# Editing an antibody Fv against a HicB family antitoxin

The starting design was an antibody Fv set against a largely helical surface of a bacterial HicB family antitoxin. All structures and outcomes described here were computed, and none was measured.

Target sequence: MGRPKKPDSNPTDYKRGFNAENYERLYPWARRGRKAFYTMAAKQAGLSLNEFIIAAIEEKMERDSPDTYKQMQEETKN

Starting design: VH: QVQLQQSGAELVKPGASVKISCKASGYRFTRYTMNWVKQRPGKGLEWIGQILAFVDKENYNGKFKGKATLTADKSSSTAYMQFSSLTSEDSAVYFCARHYIVYMNGIDYWGQGTTLTVSS VL: DIQMTQTTSSLSASLGDRVSISCRASQDIMRFVNWYQQKPDGTVKLLIHYASSLHSGVPSRFSGSGFGTDYSLTITNLEQEDIATYFCQQTYTLPRTFGAGTKLEIK

Predicted starting complex, target first:
């Protein structure tokens, strides 16, 4: 059982509760100096850095782990 | 073989709405961002916007916000651009064109274009 | 928005010639410039990306160069099939923006 839902009593508390229910953090570390270039590439693609990273991971999964990718799409919709 | 097949020419009256389609085949539809580009006769190219079907996100040129709406149907690999409140300034050829979603190698394939004529 | 300026709207040259088409950006775009060819029938093809990288299948008589704000497309040994309009495009920031085009005619 994960963390319980918080009552939505103010914007900061609501935002944290919403994120805990819908998102998990990934903790990649990049070599110093590379984040700026990842960010530039994401913006040029029309994506936030987070969107760019997730798109890149899922692209690799679809190419190199297609069965797991299909299962993920079926079980987590969206 | 990559194909971007656009819907046929449209002749419409001012104030109408129109929806132009772009059916993609020969590649993974969600691996590419679909761009839309306007070309008036004898004029240059204007980027209208793009749709990233993989993440259900659109980016618009501010000049076309509120004028154009971009959508996509992943199951049919088809992108759409809808215009509202048409005027004679919207008469142009409209292209759909793709670029790779995570690697920017330019807009590497263009549809054949759809001619839109807005006439009284 | 970044403006892309092609000051030459049309250019006339002979078969076998070398021509260069200029493109200037309103700010440093870090070589994030592409070049496109539009044939008279309306067909558009990518020629060059990232200022100088030749797209697959494009003849080597096409080349691109430049840095900062100043870029050019060079075509050597002009052939009849090179009759077209040539557009530069920046991909440094959104919105994506194009030059007005340079129409190449063979005399």
């Amino acid at each position: 059982m994960g963390r319980p839902k918080k009552p939505d009593s103010n914007p900061t508390d609501y935002k944290r509760g919403f994120n805990a229910e819908n998102y998990e953090r990934l903790y990649p570390w990049a070599r110093r100096g590379r984040k700026a270039f990842y960010t530039m590439a994401a913006k040029q693609a029309g994506l936030s850095l987070n969107e760019f990273i997730i798109a890149a991971i899922e692209e690799k999964m679809e190419r190199d782990s297609p069965d797991t990718y299909k299962q993920m799409q079926e079980e987590t919709k969206n | 073989q990559v194909q971007l097949q656009q819907s046929g020419a449209e002749l419409v009256k001012p104030g109408a709405s129109v929806k132009i389609s772009c059916k993609a085949s020969g590649y993974r539809f969600t691996r590419y961002t679909m761009n839309w580009v306007k070309q008036r006769p004898g004029k240059g190219l204007e980027w209208i916007g793009q749709i990233l079907a993989f993440v259900d996100k659109e980016n618009y040129n501010g000049k076309f916000k509120g004028k154009a709406t971009l959508t996509a149907d992943k199951s049919s690999s088809t992108a759409y651009m809808q215009f509202s409140s048409l005027t004679s300034e919207d008469s142009a050829v409209y292209f759909c064109a793709r670029h790779y979603i995570v690697y920017m190698n330019g807009i590497d394939y263009w549809g054949q274009g759809t001619t839109l004529t807005v006439s009284s | 928005d970044i403006q892309m300026t092609q000051t030459t709207s049309s250019l006339s040259a002979s078969l076998g010639d070398r021509v260069s088409i200029s493109c200037r950006a309103s700010q440093d775009i870090m070589r994030f410039v592409n070049w496109y060819q539009q044939k008279p029938d309306g067909t558009v093809k990518l020629l060059i990306h990232y200022a100088s990288s030749l797209h697959s299948g494009v003849p080597s008589r096409f080349s691109g160069s430049g840095f900062g704000t100043d870029y050019s497309l060079t075509i050597t040994n002009l052939e009849q099939e090179d009759i077209a309009t040539y557009f530069c495009q920046q991909t440094y920031t959104l919105p994506r923006t194009f030059g007005a085009g340079t129409k190449l005619e063979i005399k």

Numbering runs sequentially along each chain, without an antibody scheme. Binder residues are marked VH or VL, and all others belong to the target.

At one end of the site, VH Arg28 formed a salt bridge with Glu62, VH Arg31 paired with Glu59 and Glu62, and VH Tyr100 hydrogen-bonded to Glu59. In the middle, VH Phe54 and VH Val102 rested against Ala55, and VH Leu52 against Leu47. VH Gln50, VH Lys57, VH Asn59 and VL Arg96 hydrogen-bonded to the backbone from Gln44 to Gly46, where a helix gives way to a loop. At the far end, VL Phe32 covered Met40 and Gln44.

## Trial 1: lysine in place of VH Arg28, valine in place of VH Lys57

Predicted affinity fell with this pair. The variant could not be placed reliably, so its contacts are unknown. Lysine could in principle still pair with Glu62, whereas valine cannot reproduce the salt bridge from VH Lys57 to Glu51, making it the likelier cause.

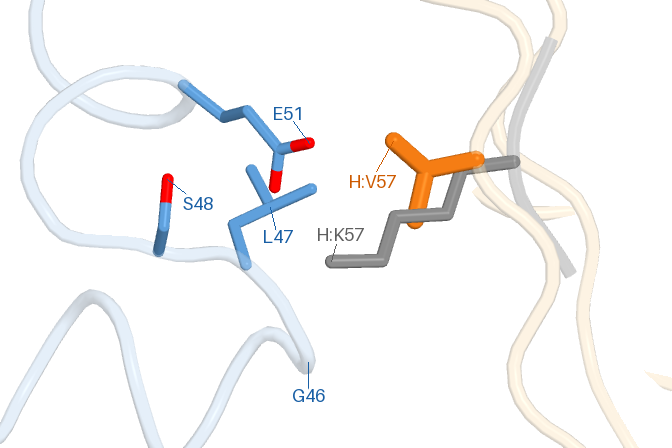
Valine in place of VH Lys57 near Gly46 and Glu51, with the old side chain gray, the new one orange and the target blue. Only one of the repeated predictions is pictured each time, with dashes for its possible hydrogen bonds; the text goes by what most predictions agree on, which may be fewer bonds.

## Trial 2: phenylalanine in place of VL Tyr92, leucine in place of VL Arg96

The calculation disfavored these edits, again without settling on a pose. VL Tyr92 had only grazed Gln44, while VL Arg96 had hydrogen-bonded to its backbone, which a leucine side chain cannot do.

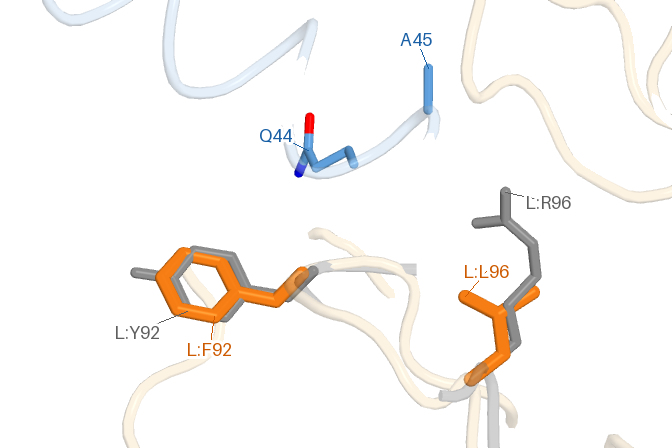
Phenylalanine in place of VL Tyr92 and leucine in place of VL Arg96, with Gln44 and Ala45.

## Trial 3: phenylalanine in place of VH Lys57, serine in place of VL Phe32

This combination brought a large predicted loss. No dependable pose emerged, but the edits removed both the charge facing Glu51 and the ring covering Met40 and Gln44. Either could have been costly.

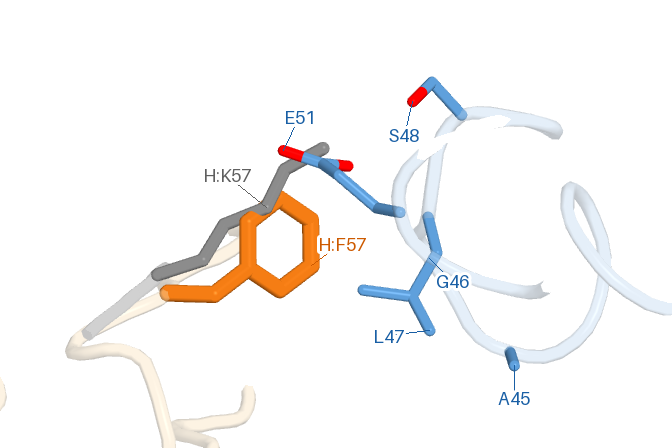
Phenylalanine in place of VH Lys57 near Gly46 and Glu51, with the variant laid onto the earlier design's pose.

## Trial 4: isoleucine in place of VH Leu52, glutamine in place of VL His55

Predicted affinity rose, and the variant became the current lead, carrying both edits forward. VH Ile52 kept the contact with Leu47 and also reached Gly46. Branching nearer the backbone may fit this loop more closely. VL position 55 made no persistent target contact with either residue, although an indirect contribution remains possible.

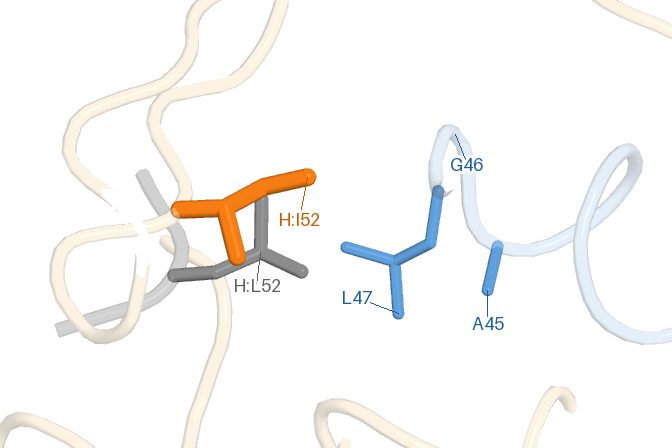
Isoleucine in place of VH Leu52, beside Ala45, Gly46 and Leu47.

## Trial 5: proline in place of VH Asn105, asparagine in place of VL Tyr92

These edits were predicted to be tolerated, scoring level with the current lead, and were not kept. VH position 105 stayed clear of the target. VL Asn92 lost the backbone hydrogen bond that tyrosine made to Gln44 in the lead, but new contacts elsewhere, including VL Met30 against Met40, may have compensated.

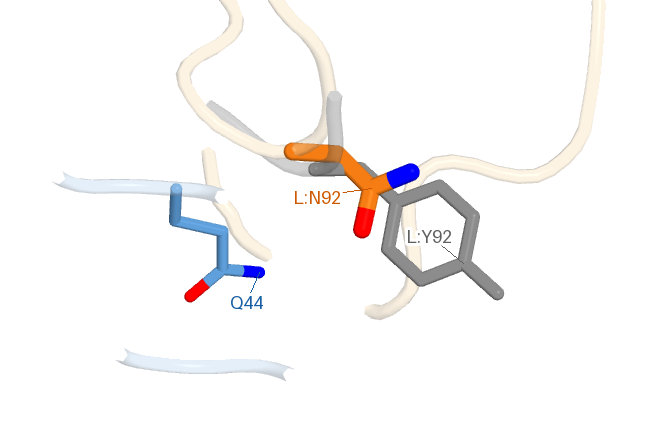
Asparagine in place of VL Tyr92, next to Gln44.

## Trial 6: tryptophan in place of VH Phe54, asparagine in place of VL Arg96

The variant scored below the current lead. The larger ring touched Ile54 and Ala55 instead of Ala55 and Glu58, and the short asparagine no longer reached Gln44. VH Gln50 also lost its bond to Ala45. A new backbone bond from VL Thr91 to Gln44 apparently did not make up the difference.

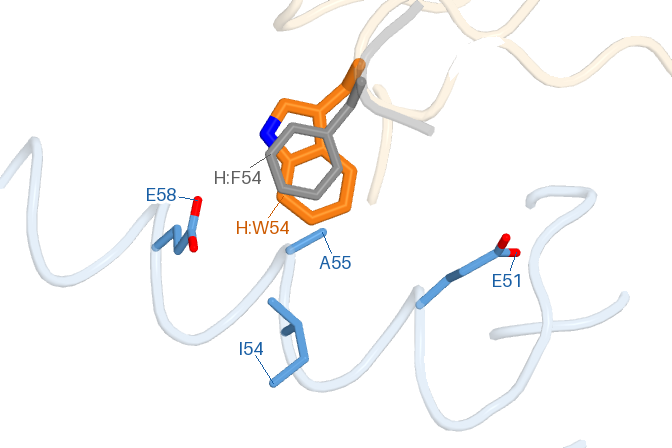
Tryptophan in place of VH Phe54, with Glu51, Ile54, Ala55 and Glu58.

## Trial 7: threonine in place of VL Phe32, phenylalanine in place of VL Leu94

Together these were predicted to be damaging. Threonine gave up Met40 and only brushed Gln44. VL Phe94 settled against Gly46, which leucine had touched lightly, while VH Asn59 lost its packing there. As in trial 3, shrinking VL Phe32 accompanied a loss, suggesting that this patch needs a broad side chain.

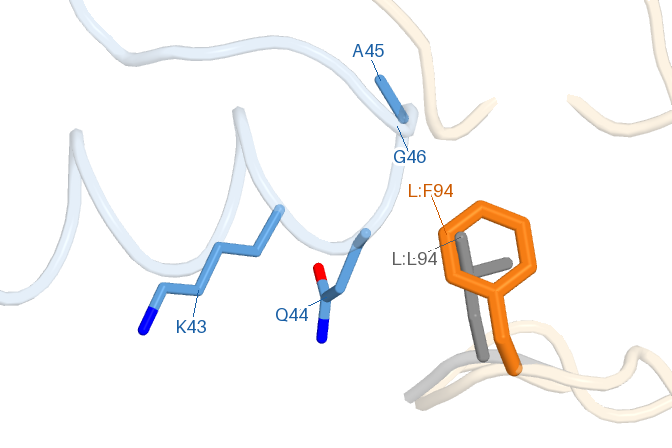
Phenylalanine in place of VL Leu94, beside the stretch from Lys43 to Gly46.

## Trial 8: leucine in place of VH Ile101, tyrosine in place of VL Arg96

Predicted affinity was essentially unchanged, and the current lead stayed. Leucine made firmer contact with Ala55, and tyrosine preserved the bond to the Gln44 backbone, so a positive charge seems dispensable there. Lost contacts from VH Gln50 to Ala45 and VH Asn59 to Gly46 may have offset any benefit.

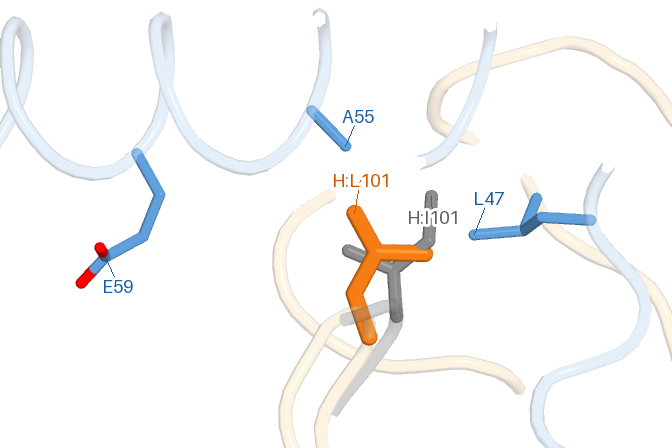
Leucine in place of VH Ile101, with Leu47, Ala55 and Glu59.

## Trial 9: valine in place of VH Phe54, threonine in place of VL Tyr92

The result was a predicted loss. Valine hardly reached Ala55 and Glu58, and VL Thr92 lacked the backbone bond to Gln44. Since losing that bond had been tolerated in trial 5, the missing ring is the more plausible explanation.

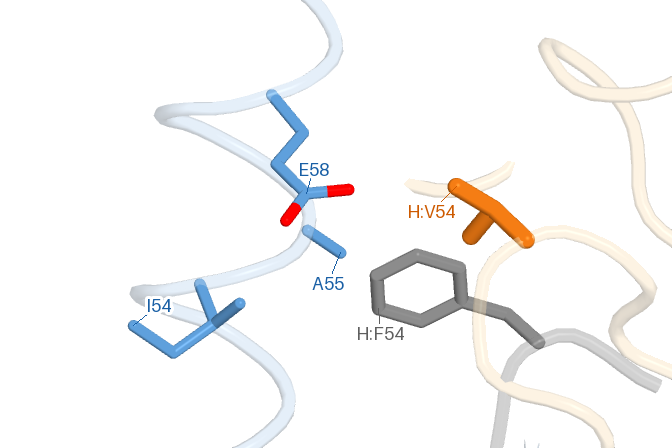
Valine in place of VH Phe54, facing Ile54, Ala55 and Glu58.

## Trial 10: phenylalanine in place of VL Tyr92, glutamine in place of VL Arg96

This pair scored about the same as the current lead and was set aside. VL Phe92 retained the backbone bond to Gln44, which needs no tyrosine hydroxyl. VL Gln96 had no lasting target contact, and contacts with Met40, Ala45 and Gly46 lapsed elsewhere. The contacts do not explain the level outcome, but it cautions against treating VL Arg96 as essential.

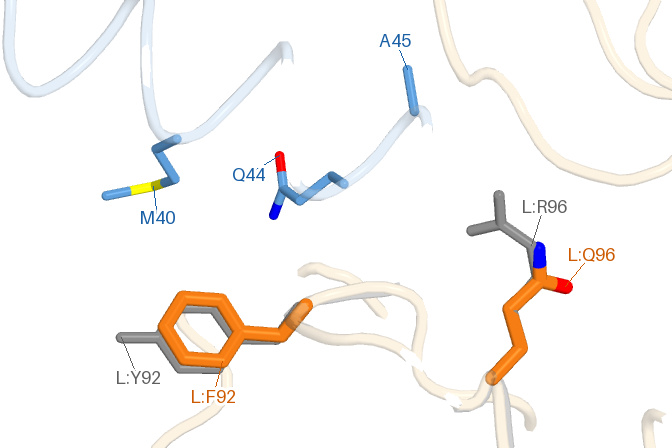
Phenylalanine in place of VL Tyr92 and glutamine in place of VL Arg96, with Met40, Gln44 and Ala45.

## Trial 11: phenylalanine in place of VH Val102, aspartate in place of VL Thr93

These edits gave a large predicted gain, and both passed into the new current lead. VH Phe102 kept valine's contacts with Phe52, Ala55 and Ala56 and extended to Glu59. Alanines leave room on a helix face, which a ring could plausibly fill better than valine.

VL Asp93 lay against Lys43, where threonine had made no steady contact. The charges are complementary, although no salt bridge was modelled. VH Arg31 and VH Phe54 also gained contacts with Glu59, and VH Lys57 with Glu51. Neither edit was tried alone, so the credit cannot be divided.

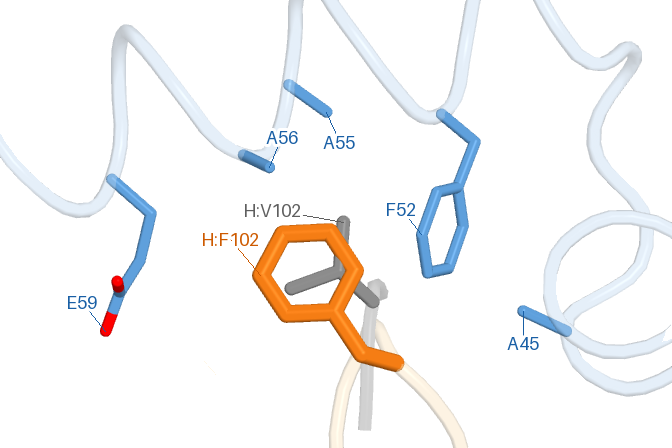
Phenylalanine in place of VH Val102, among Phe52, Ala55, Ala56 and Glu59.

## Trial 12: isoleucine in place of VH Phe54, asparagine in place of VL Tyr92

Predicted affinity dropped below that of the current lead. Isoleucine still touched Ala55, Glu58 and Glu59, and asparagine gained a hydrogen bond to Gln44. However, the salt bridge from VH Arg28 to Glu62 and the bond from VH Tyr100 to Arg63 disappeared. Replacing the flat ring may have altered how the neighboring loops sat.

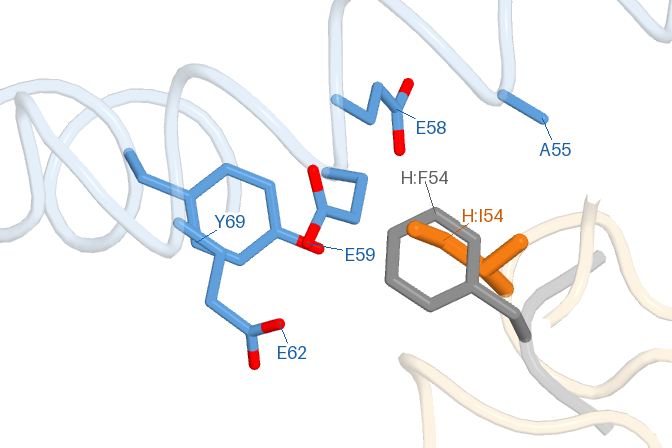
Isoleucine in place of VH Phe54, with Ala55, Glu58, Glu59 and Glu62.

## Trial 13: serine in place of VH Arg31, isoleucine in place of VH Phe54

The calculation disfavored this variant. Serine hydrogen-bonded to Glu59 but could not replace arginine's salt bridges to Glu59 and Glu62. Isoleucine kept the ring's partners, while VH Arg28 lost its salt bridge and VH Tyr100 its hydrogen bonds. Removing a positive charge near Arg63 apparently did not repay these losses.

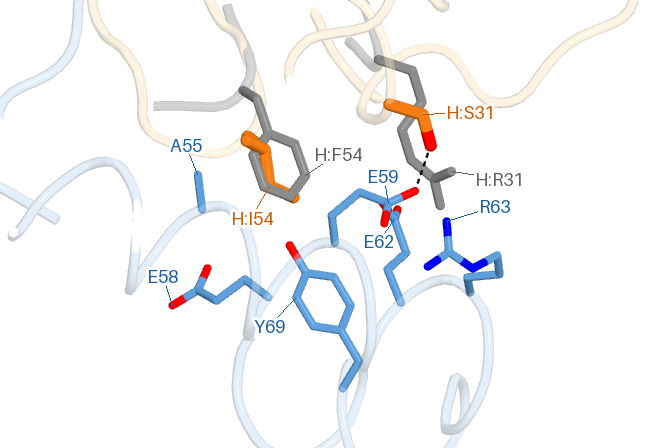
Serine in place of VH Arg31 and isoleucine in place of VH Phe54, with Ala55, Glu59, Glu62 and Arg63.

## Trial 14: isoleucine in place of VH Phe54, methionine in place of VH Ile107

This variant scored far below the current lead. Isoleucine again kept the ring's partners, and VH position 107 had no regular target contact before or after. Yet VH Ile101 came away from Glu59, and VH Tyr103 from Gln44 and Ala45. Methionine may have disturbed the conformation of CDR-H3, the loop carrying those residues.

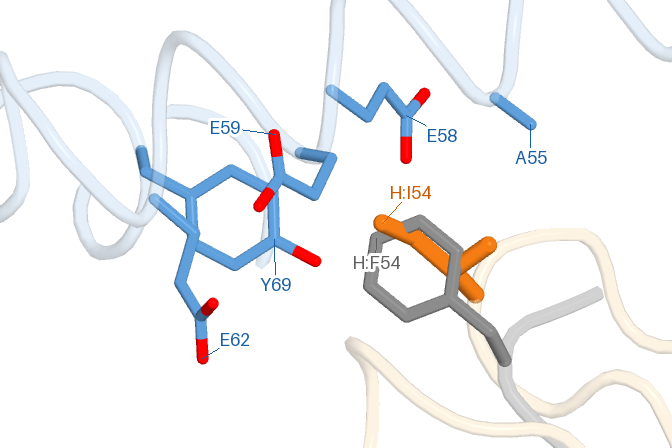
Isoleucine in place of VH Phe54, facing Ala55, Glu58 and Glu59.

## Trial 15: isoleucine in place of VH Phe54, glycine in place of VH Tyr103

A predicted loss followed these edits. VH Ile54 held the same partners, but glycine abandoned tyrosine's packing against Gln44 and Ala45 and probably made the loop more flexible. The salt bridge from VH Arg31 to Glu62 and the bond from VH Gln50 to Ala45 also went.

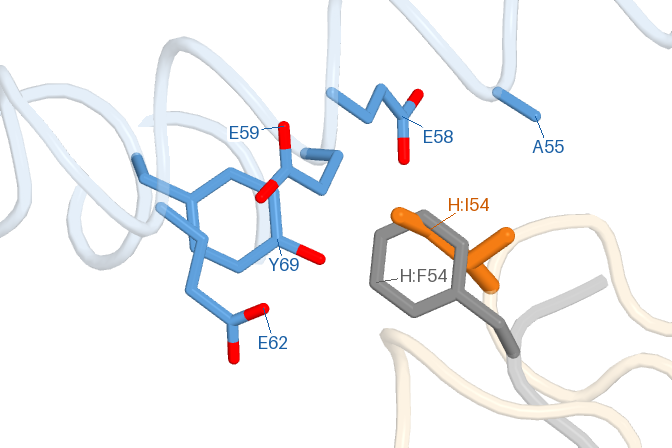
Isoleucine in place of VH Phe54, near Ala55, Glu58, Glu59 and Tyr69.

## Trial 16: histidine in place of VH Arg31, glycine in place of VH Tyr103

The pair was predicted to be damaging. Histidine touched Glu59 and hydrogen-bonded to Glu62, but this shorter, mostly neutral side chain formed no salt bridge. Glycine again left Gln44 and Ala45 without the tyrosine ring. VH Phe54 was intact, so this loss needed no change there.

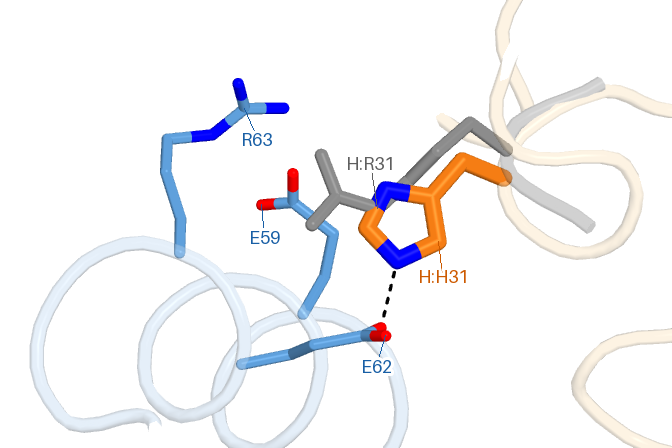
Histidine in place of VH Arg31, with Glu59, Glu62 and Arg63.

## Trial 17: histidine in place of VH Arg31, isoleucine in place of VH Phe54

Predicted affinity fell relative to the current lead. Histidine hydrogen-bonded to both Glu59 and Glu62, again without salt bridges. Isoleucine retained its helix contacts, while VH Tyr103 slipped from Gln44 and VL Met30 from Met40. Every variant with VH Ile54 scored below the lead, which hints that touching the same residues is not enough, although it always came with another edit.

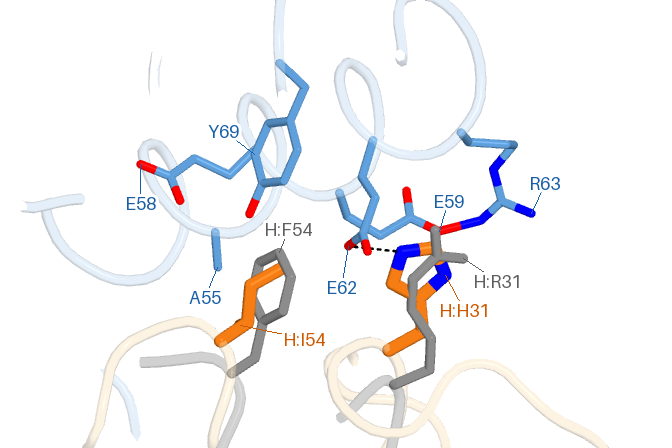
Histidine in place of VH Arg31 and isoleucine in place of VH Phe54, with Ala55, Glu58, Glu59 and Glu62.

## The final design

The best design came from trial 11. It differed from the start by VH Ile52, VH Phe102, VL Gln55 and VL Asp93, and scored far above it, with moderate confidence in the modelled interface.

Final design: VH: QVQLQQSGAELVKPGASVKISCKASGYRFTRYTMNWVKQRPGKGLEWIGQIIAFVDKENYNGKFKGKATLTADKSSSTAYMQFSSLTSEDSAVYFCARHYIFYMNGIDYWGQGTTLTVSS VL: DIQMTQTTSSLSASLGDRVSISCRASQDIMRFVNWYQQKPDGTVKLLIHYASSLQSGVPSRFSGSGFGTDYSLTITNLEQEDIATYFCQQTYDLPRTFGAGTKLEIK

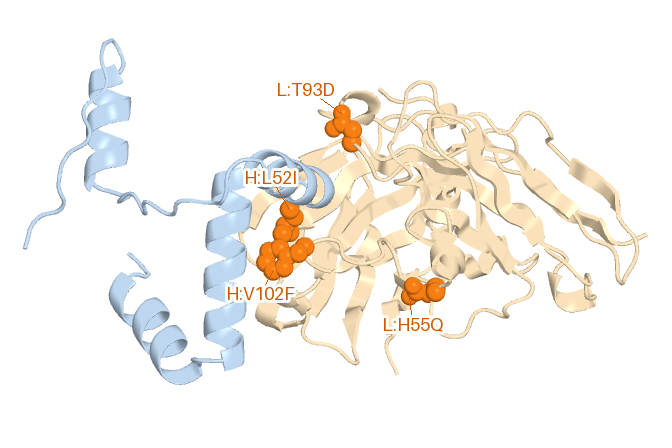
The whole final complex, with the target pale blue, the binder pale orange and side chains that differ from the start as orange spheres.

## What this target wants from a binder

Because edits came in pairs, individual preferences remain inferences. The predictions favor hydrophobic cover for the helix face around Ala55, with phenylalanine at VH 54 and VH 102, and isoleucine at VH 52 against Leu47.

Around that center they favor complementary charges: arginine at VH 31 for Glu59 and Glu62, lysine at VH 57 for Glu51, and aspartate at VL 93 near Lys43. They also favor rings at VL 32 and VH 103, covering Met40, Gln44 and Ala45. VL 92 and VL 96 appeared more permissive.

The calculations argue against shrinking those rings, putting tryptophan or a branched side chain at VH 54, or removing the positive charges facing the glutamates. They also suggest caution at VH Ile107, which may support the binding loop without touching the target.